Target: HTH marR-type domain-containing protein, from Novosphingobium (the sequence may be one domain of it).

Target sequence: MPRDDLTFRRRSEISDLAFTLLGGRVAARDFLLGPVPDHACTVLEIATGSSIGQAQITSMLWKIAARRVRRYQ

Starting nanobody sequence: QVQLQESGGGLVQAGGSLRLSCAGSGRSLSNFSVAWFRQAPGKEREFVSSINWDGSLKVYRDSVKGRFTIARDNAANAVYLQMNSLKPEDTAVYYCAARDKYTREFYWGQGTQVTVSS

Structure prediction before any mutation:
Amino acid sequence: MPRDDLTFRRRSEISDLAFTLLGGRVAARDFLLGPVPDHACTVLEIATGSSIGQAQITSMLWKIAARRVRRYQ
Amino acid sequence: QVQLQESGGGLVQAGGSLRLSCAGSGRSLSNFSVAWFRQAPGKEREFVSSINWDGSLKVYRDSVKGRFTIARDNAANAVYLQMNSLKPEDTAVYYCAARDKYTREFYWGQGTQVTVSS
């Protein structure tokens, strides 16, 4: 179980990143409260539970954001 | 709008080091979160590392953790990826991507080739 301070910090960090990468509060909430494929927990729970989970969800967010932008510079 | 230019790629022997740069032009990157991706021939593009706009969150894929370091230098308008202890499996075209915190504009660079020989 993560410590309260570390969990709070991780929640804030991943929420801000999701807001930024997914383009708004609703998209970020829907993603973070959604299920993780093949797991019984939410994306937010994975991202806040460990540094490995935070890295996995951060990677996923960047991949989602990149797929939504079909044009390259 | 911003244009992103990667540089610092090349051919290096296994165990060697390279430093990649993602330089912004046209606008400051100070409000951007930046990520590095890489893509080897025949493989999907994969996340390597990211740094948020104020530098407080740095994230690495598991296979590069401890070998790669991401950093930002807002005075130089650039983000760097220091790659140490390079392995042939790190061979790929490396791309930077950036997303503005406020406008949510998203940009890709054109890529820089990294080749690690055994």
């Amino acid at each position: 179980m993560p410590r309260d301070d570390l969990t709070f910090r991780r929640r804030s960090e991943i929420s801000d990143l999701a807001f930024t990468l997914l383009g708004g509060r609703v998209a970020a909430r829907d993603f973070l409260l959604g299920p993780v494929p093949d797991h019984a927990c939410t994306v937010l729970e994975i991202a806040t539970g460990s540094s490995i989970g935070q890295a996995q969800i951060t990677s996923m967010l960047w991949k989602i954001a990149a797929r939504r932008v079909r044009r390259y510079q | 709008q911003v244009q992103l230019q990667e540089s610092g790629g090349g051919l290096v022997q296994a165990g060697g080091s390279l430093r990649l740069s993602c330089a912004g032009s046209g606008r400051s990157l100070s409000n951007f979160s930046v990520a590095w991706f890489r893509q080897a021939p025949g493989k999907e593009r994969e996340f390597v590392s990211s740094i948020n706009w104020d530098g407080s969150l740095k994230v690495y894929r598991d296979s590069v953790k401890g070998r790669f370091t991401i950093a930002r230098d807002n005075a130089a308008n650039a983000v760097y990826l220091q790659m140490n202890s390079l392995k042939p499996e790190d061979t790929a075209v490396y791309y930077c991507a950036a997303r503005d915190k406020y406008t949510r504009e998203f940009y890709w660079g054109q890529g820089t080739q990294v080749t690690v020989s055994s």

Every structure and every binding outcome below is computed; nobody has made these binders or measured them. Residues are numbered sequentially along each chain, so binder numbers may differ from antibody numbering schemes.

### V59Y in CDR2

Q: The starting design is the current lead. Its V59, a mid-sized hydrophobic residue, becomes a larger aromatic one with a hydroxyl. Does V59Y impair binding of this binder to the target?

A: Yes, binding is predicted to be impaired, and the starting design stays the current lead. The model can't place either version reliably on the target, so there are no trustworthy contacts at this residue, before or after. The cause stays open.

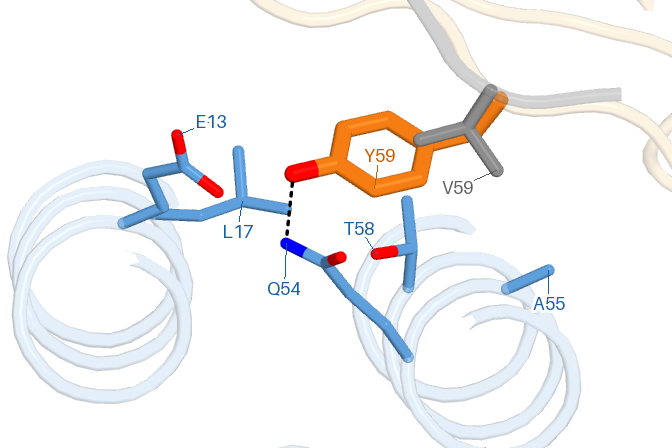
Close-up of V59Y, with the old side chain in gray, the new one in orange and target residues E13, L17, Q54, A55 and T58 in blue. Only one of the repeated predictions is pictured each time, with dashes for its possible hydrogen bonds; the text counts only contacts that most of the models share.

### S56L in CDR2

Q: Here a small polar side chain on the binder gives way to a larger, greasy one. What is the expected affinity change for the S56L variant?

A: A decrease, so the current lead is kept. Neither S56 nor L56 has a dependable modelled position against the target. Leucine gives up serine's hydroxyl and adds hydrophobic bulk, but nothing shows which of these matters, if either does.

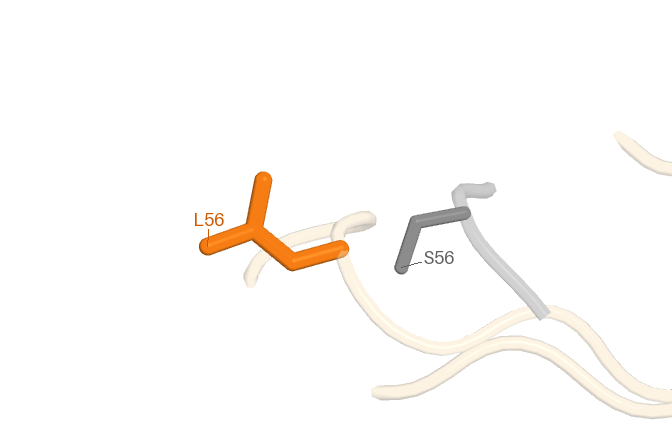
Close-up of S56L, with no target residue close enough to be drawn.

### D100W in CDR3

Q: This mutation removes a negative charge from the binder's CDR3 loop and puts in the largest aromatic side chain. Briefly: D100W and predicted binding?

A: Impairs it. The current lead does not change. Tryptophan can be a strong contact residue when it finds a surface to cover, but no reliable contact is modelled for D100 or W100. The prediction gives a direction without a structural reason.

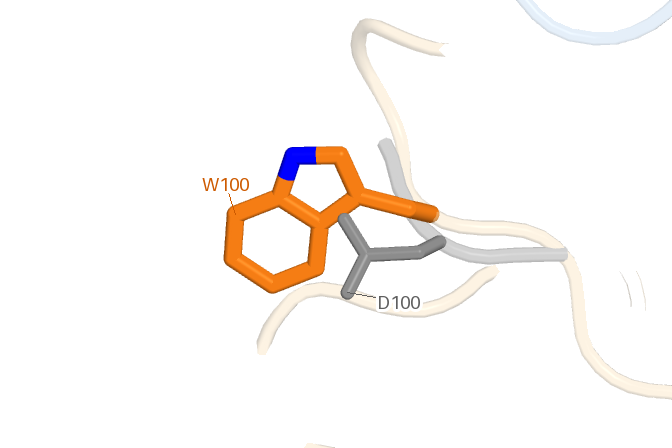
Close-up of D100W, with no target residue close enough to be drawn.

### F106E in CDR3

Q: F106 is aromatic and uncharged; glutamate is acidic. Say whether F106E hurts or helps the binder's predicted binding to the target.

A: Hurts, and the variant is set aside. The swap trades a hydrophobic ring for a negative charge, a drastic change of character. Still, the contacts can't explain the result, because the model has no dependable placement for either residue.

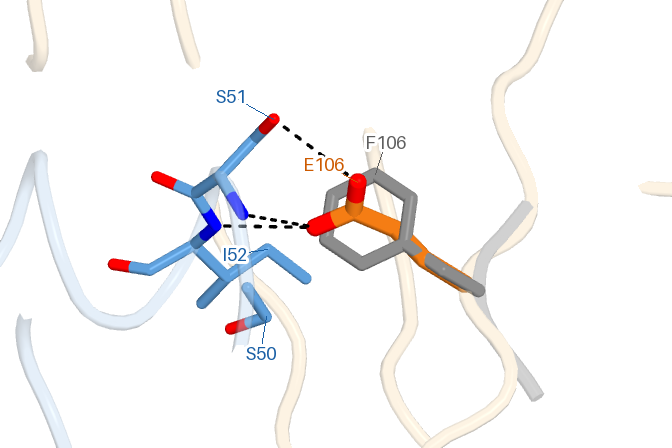
Close-up of F106E, the old binder laid onto the new pose, with target residues S50, S51 and I52.

### S33V in CDR1

Q: The binder's S33 is small and polar; valine is hydrophobic and slightly larger. Does S33V impair binding of this binder to the target?

A: No, it is predicted to improve binding, and S33V becomes the current lead. S33 had no reliably modelled contact. V33 now rests against T20 and W62 of the target. A likely reason is that a hydrophobic side chain suits the face of the target's tryptophan better than a hydroxyl does.

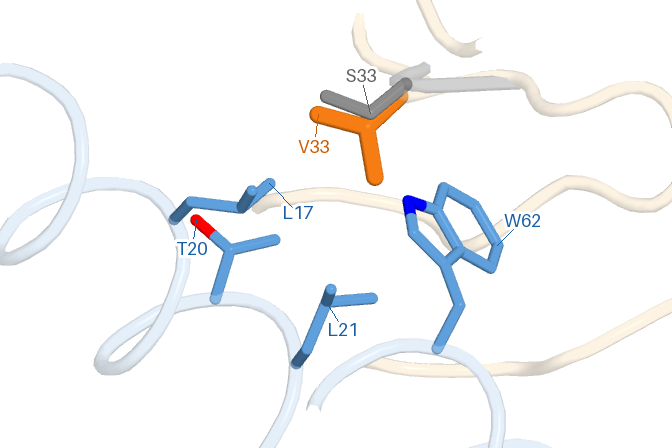
Close-up of S33V, with target residues L17, T20, L21 and W62.

### E105D in CDR3

Q: This mutation keeps the negative charge on the binder but shortens the side chain that carries it. What is the expected affinity change for the E105D variant?

A: None to speak of, so the current lead stays. E105 only grazes the target's R70, and D105 has no lasting contact at all. Opposite charges can attract, but a touch this light probably contributes little, which would explain why losing it costs so little.

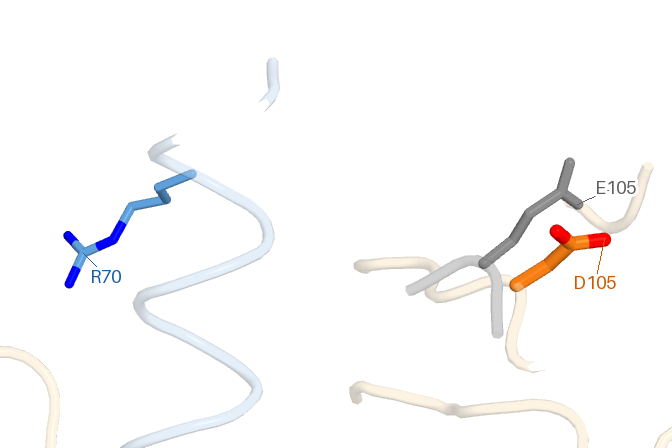
Close-up of E105D, with target residue R70.

### R99K in CDR3

Q: Both residues are positively charged, and lysine's side chain is slimmer. Briefly: R99K and predicted binding?

A: Improves it, by a large margin, and R99K joins S33V in the current lead. In the model, R99's side chain hydrogen-bonds to the backbone of the target's L21 and lies against L21, with the target's like-charged R70 close by. K99 hydrogen-bonds to the backbone of T20 instead, and touches T20, L21 and W62. The binder's R104 loses its contact with the target's G23. The broader contact at K99 may account for the gain.

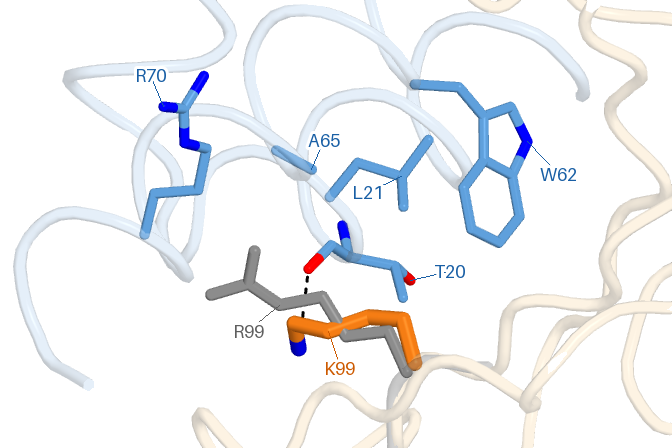
Close-up of R99K, with target residues T20, L21, W62, A65 and R70.

### A97N in CDR3

Q: Alanine is small and nonpolar; asparagine is larger and polar. Say whether A97N hurts or helps the binder's predicted binding to the target.

A: Hurts, and badly; the current lead stands. A97 makes only a light contact with the target's W62, yet with N97 the model no longer finds a dependable placement. Perhaps there is little room here for a bigger, polar group beside an aromatic ring.

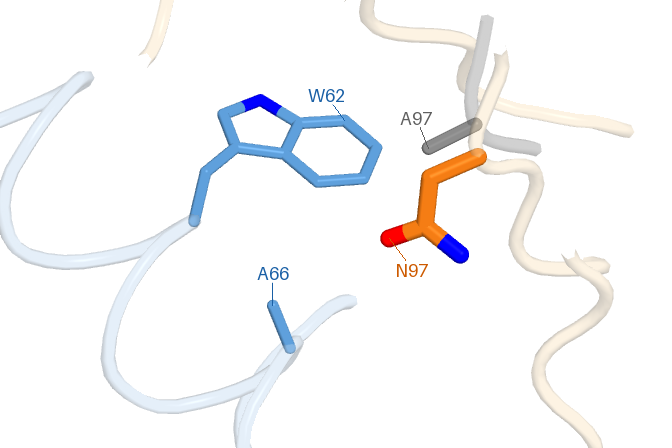
Close-up of A97N, with target residues W62 and A66.

### L57N in CDR2

Q: A hydrophobic side chain on the binder becomes a polar one of similar size. Does L57N impair binding of this binder to the target?

A: No; predicted binding is left intact, and the current lead is kept. L57 lies against the target's E13, and N57 does the same. Asparagine could in principle hydrogen-bond to an acidic residue, but no such bond is modelled, which fits the lack of any gain.

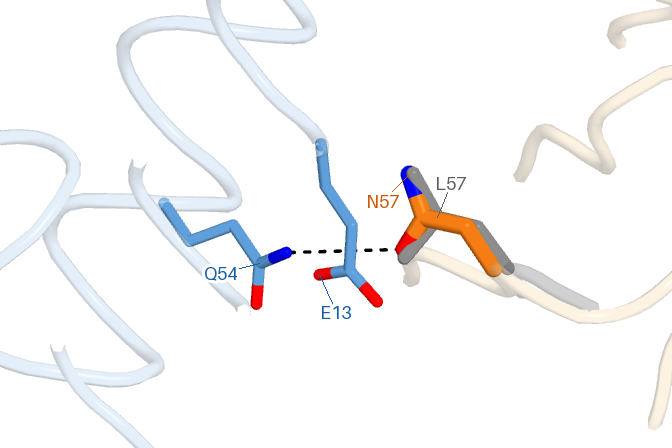
Close-up of L57N, with target residues E13 and Q54.

### V34M in CDR1

Q: One hydrophobic residue replaces another, this time longer and more flexible. What is the expected affinity change for the V34M variant?

A: None to speak of, and the current lead carries on. V34 has a marginal contact with the target's W62, and M34 has the same. A side chain at the fringe of the interface probably has little influence, provided its character stays hydrophobic.

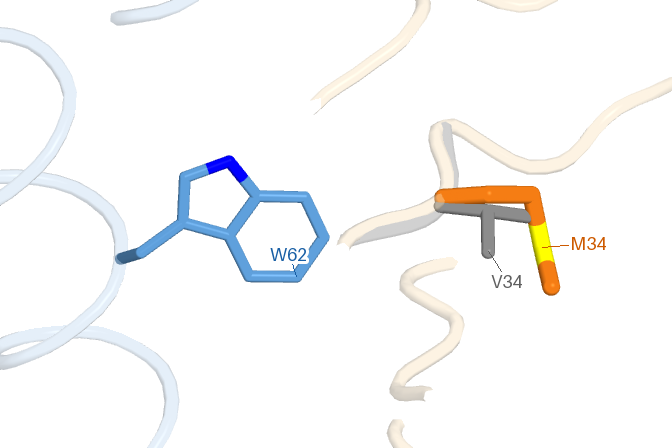
Close-up of V34M, with target residue W62.

### S50V in CDR2

Q: The binder's S50 loses its hydroxyl and gains a branched hydrophobic side chain. Briefly: S50V and predicted binding?

A: Impairs it, severely, so the current lead stays. S50 sits against the target's W62. With V50, the reliable placement disappears. Valine is hydrophobic, which might be expected to please a tryptophan, so the extra bulk may be the trouble.

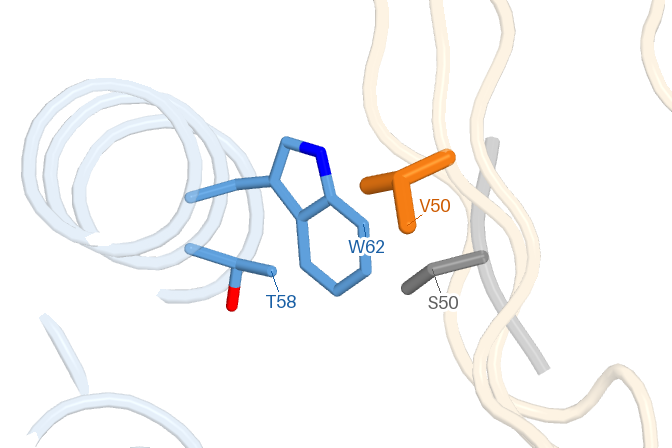
Close-up of S50V, with target residues T58 and W62.

### L57S in CDR2

Q: Position 57 again, now with a small side chain that carries a hydroxyl. Say whether L57S hurts or helps the binder's predicted binding to the target.

A: Helps, and the current lead now carries S33V, R99K and L57S. L57 only lies against the target's E13; S57 keeps that contact and adds a hydrogen bond to E13. Nearby, the binder's V59 also picks up contact with the target's Q54. The new hydrogen bond is a plausible reason, since L57 and N57 both touch E13 without one.

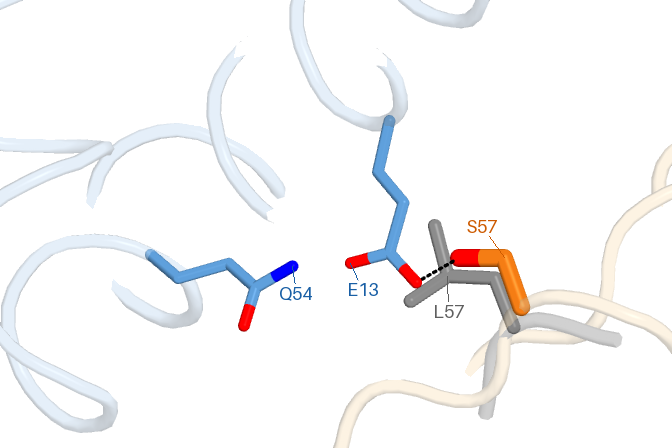
Close-up of L57S, with target residues E13 and Q54.

### R104G in CDR3

Q: Glycine has no side chain, so this mutation removes everything R104 can reach with. Does R104G impair binding of this binder to the target?

A: Yes, binding is predicted to be impaired, and the current lead is unchanged. R104 itself only brushes the target's Y72, and G104 has no lasting contact. The neighborhood shifts too: K99's side chain gains a hydrogen bond to the backbone of the target's L21 but loses its contact with W62. That lost contact may matter more than R104's own.

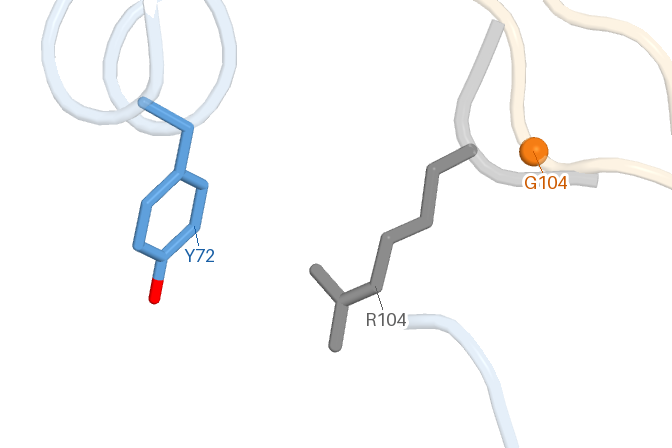
Close-up of R104G, with target residue Y72.

### V34M in CDR1, now alongside S57

Q: The same mutation returns, this time in a lead that carries S57. What is the expected affinity change for the V34M variant?

A: None to speak of, as before, and the current lead stays. V34 and M34 each make the same faint contact with the target's W62. The change at position 57 has not made this site any more sensitive.

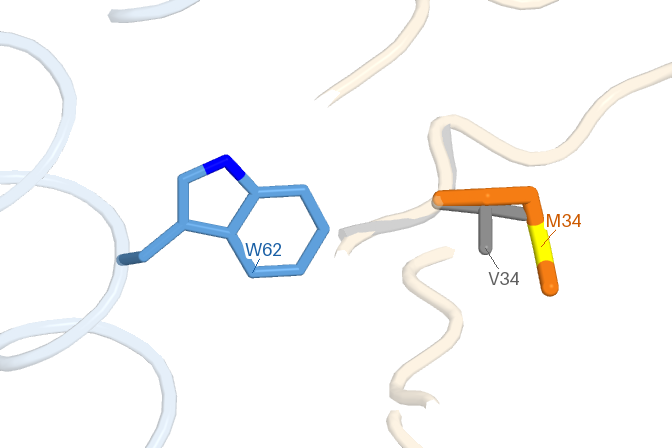
Close-up of V34M in the lead carrying S57, with target residue W62.

### S57P in CDR2

Q: Proline is rigid and has no hydroxyl. Briefly: S57P and predicted binding?

A: Impairs it, and S57 remains in the current lead. P57 still touches the target's E13, but the hydrogen bond that S57 makes there is gone. The binder's W53 gains contact with the target's D16, which does not make up the difference. Losing the hydrogen bond is the likeliest reason.

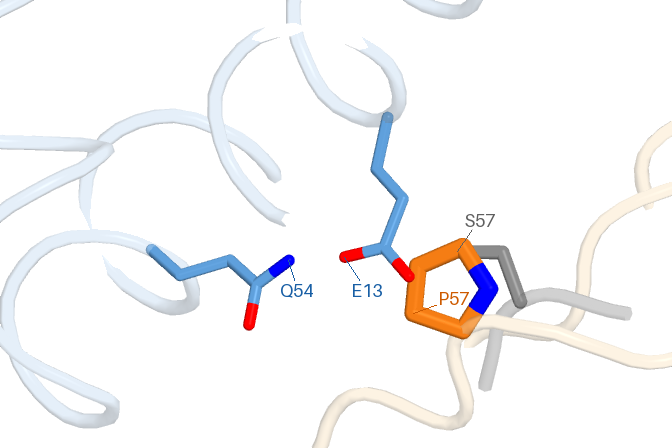
Close-up of S57P, with target residues E13 and Q54.

### F106W in CDR3

Q: One aromatic residue on the binder replaces another, larger one for smaller. Say whether F106W hurts or helps the binder's predicted binding to the target.

A: Hurts, by a large margin, and the current lead holds. F106 covers W62, A65, A66 and V69 of the target. W106 reaches L21 but gives up A66. Around it, the binder's K99 loses W62 and its W108 loses A66. The larger ring probably disturbs its neighbors more than its new contact repays.

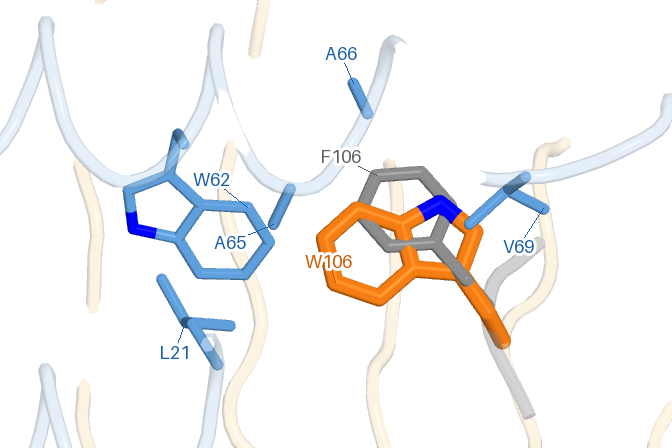
Close-up of F106W, with target residues L21, W62, A65, A66 and V69.

### K99F in CDR3

Q: A long, charged side chain becomes a flat, uncharged aromatic one. Does K99F impair binding of this binder to the target?

A: No; predicted binding is left intact, and K99 stays in the current lead. F99 keeps the contacts with T20, L21 and W62 of the target but loses K99's hydrogen bond to the T20 backbone. Meanwhile, R104's side chain gains hydrogen bonds to the backbones of T20 and L21, while W108 loses A66. These gains and losses may roughly cancel.

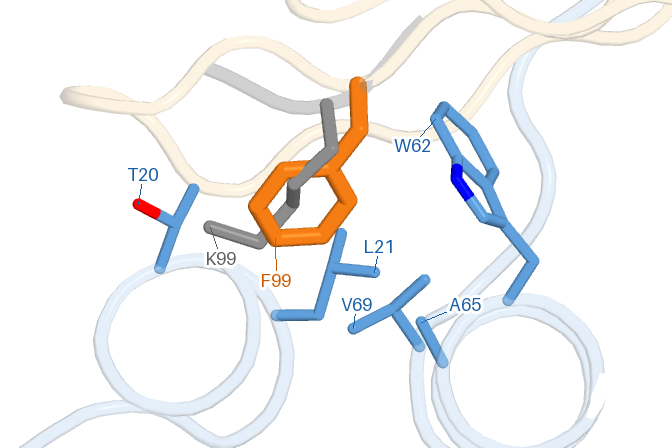
Close-up of K99F, with target residues T20, L21, W62, A65 and V69.

### V33Y in CDR1

Q: Tyrosine brings an aromatic ring and a hydroxyl to a site held by a compact hydrophobic residue. What is the expected affinity change for the V33Y variant?

A: None to speak of, so V33 is kept. V33 touches L17, T20 and W62 of the target. Y33 keeps all three, adds contact with D16, and hydrogen-bonds to D16 and T20. On contacts alone this looks like a gain, and the model does not show why it isn't one.

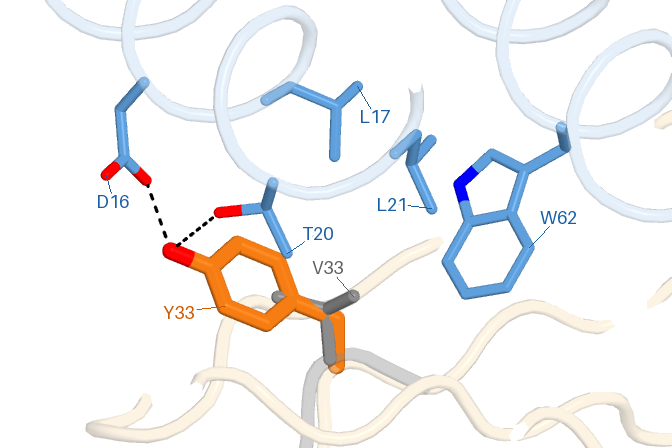
Close-up of V33Y, with target residues D16, L17, T20, L21 and W62.

### S50L in CDR2

Q: Position 50 again, with a larger hydrophobic side chain in place of serine. Briefly: S50L and predicted binding?

A: Impairs it, severely, and the current lead is retained. L50 keeps S50's contact with the target's W62 and adds L17, while F106 gains L21. Elsewhere, though, the binder's F47 loses W62, K65 loses its hydrogen bond to the target's S51, and K99 loses T20. As with S50V, added bulk seems the likely problem.

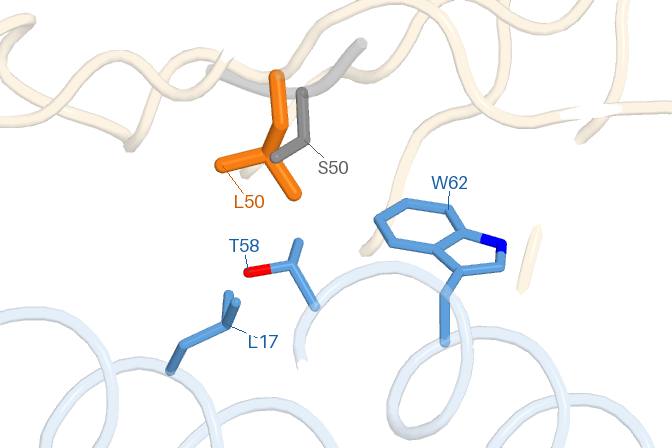
Close-up of S50L, with target residues L17, T58 and W62.

### What this target wants from a binder

The overall best is the starting design with S33V, R99K and L57S, predicted to bind far better than the start.

Final sequence: QVQLQESGGGLVQAGGSLRLSCAGSGRSLSNFVVAWFRQAPGKEREFVSSINWDGSSKVYRDSVKGRFTIARDNAANAVYLQMNSLKPEDTAVYYCAAKDKYTREFYWGQGTQVTVSS

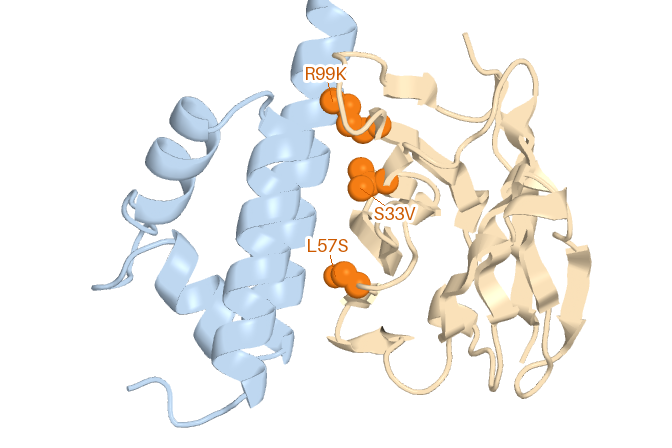
The whole final complex, target in pale blue and binder in pale orange, with the changed side chains V33, S57 and K99 as orange spheres.

The predictions favor a binder that gathers around the target's W62. V33, A35, F37, F47, S50, A97, K99 and F106 all touch it in the final model.

Position 33 favors a side chain that can lie against W62 and T20: valine is predicted to beat serine, and tyrosine merely matches valine. Position 99 favors reach across T20, L21 and W62. Lysine and phenylalanine do about equally well there, so a positive charge does not seem essential.

Positions 50 and 97 call for small residues. Valine and leucine at 50, and asparagine at 97, are each predicted to be very costly. Position 106 favors phenylalanine, which covers W62, A65, A66 and V69. Tryptophan is too disruptive in the model, and glutamate also does worse, though it was tried only before the binder had a reliable placement.

At the edge, position 57 favors serine, which hydrogen-bonds to E13; leucine, asparagine and proline touch E13 without that bond, and none is predicted to do as well. Position 34 tolerates valine or methionine. R104 is worth keeping, even though its own contact is slight.

What to avoid, then, is bulk where the binder sits tight against W62, and the loss of the hydrogen bond to E13. A new contact is no guarantee either: W106 and L50 each gain one and are still predicted to bind far worse, as contacts around them are lost.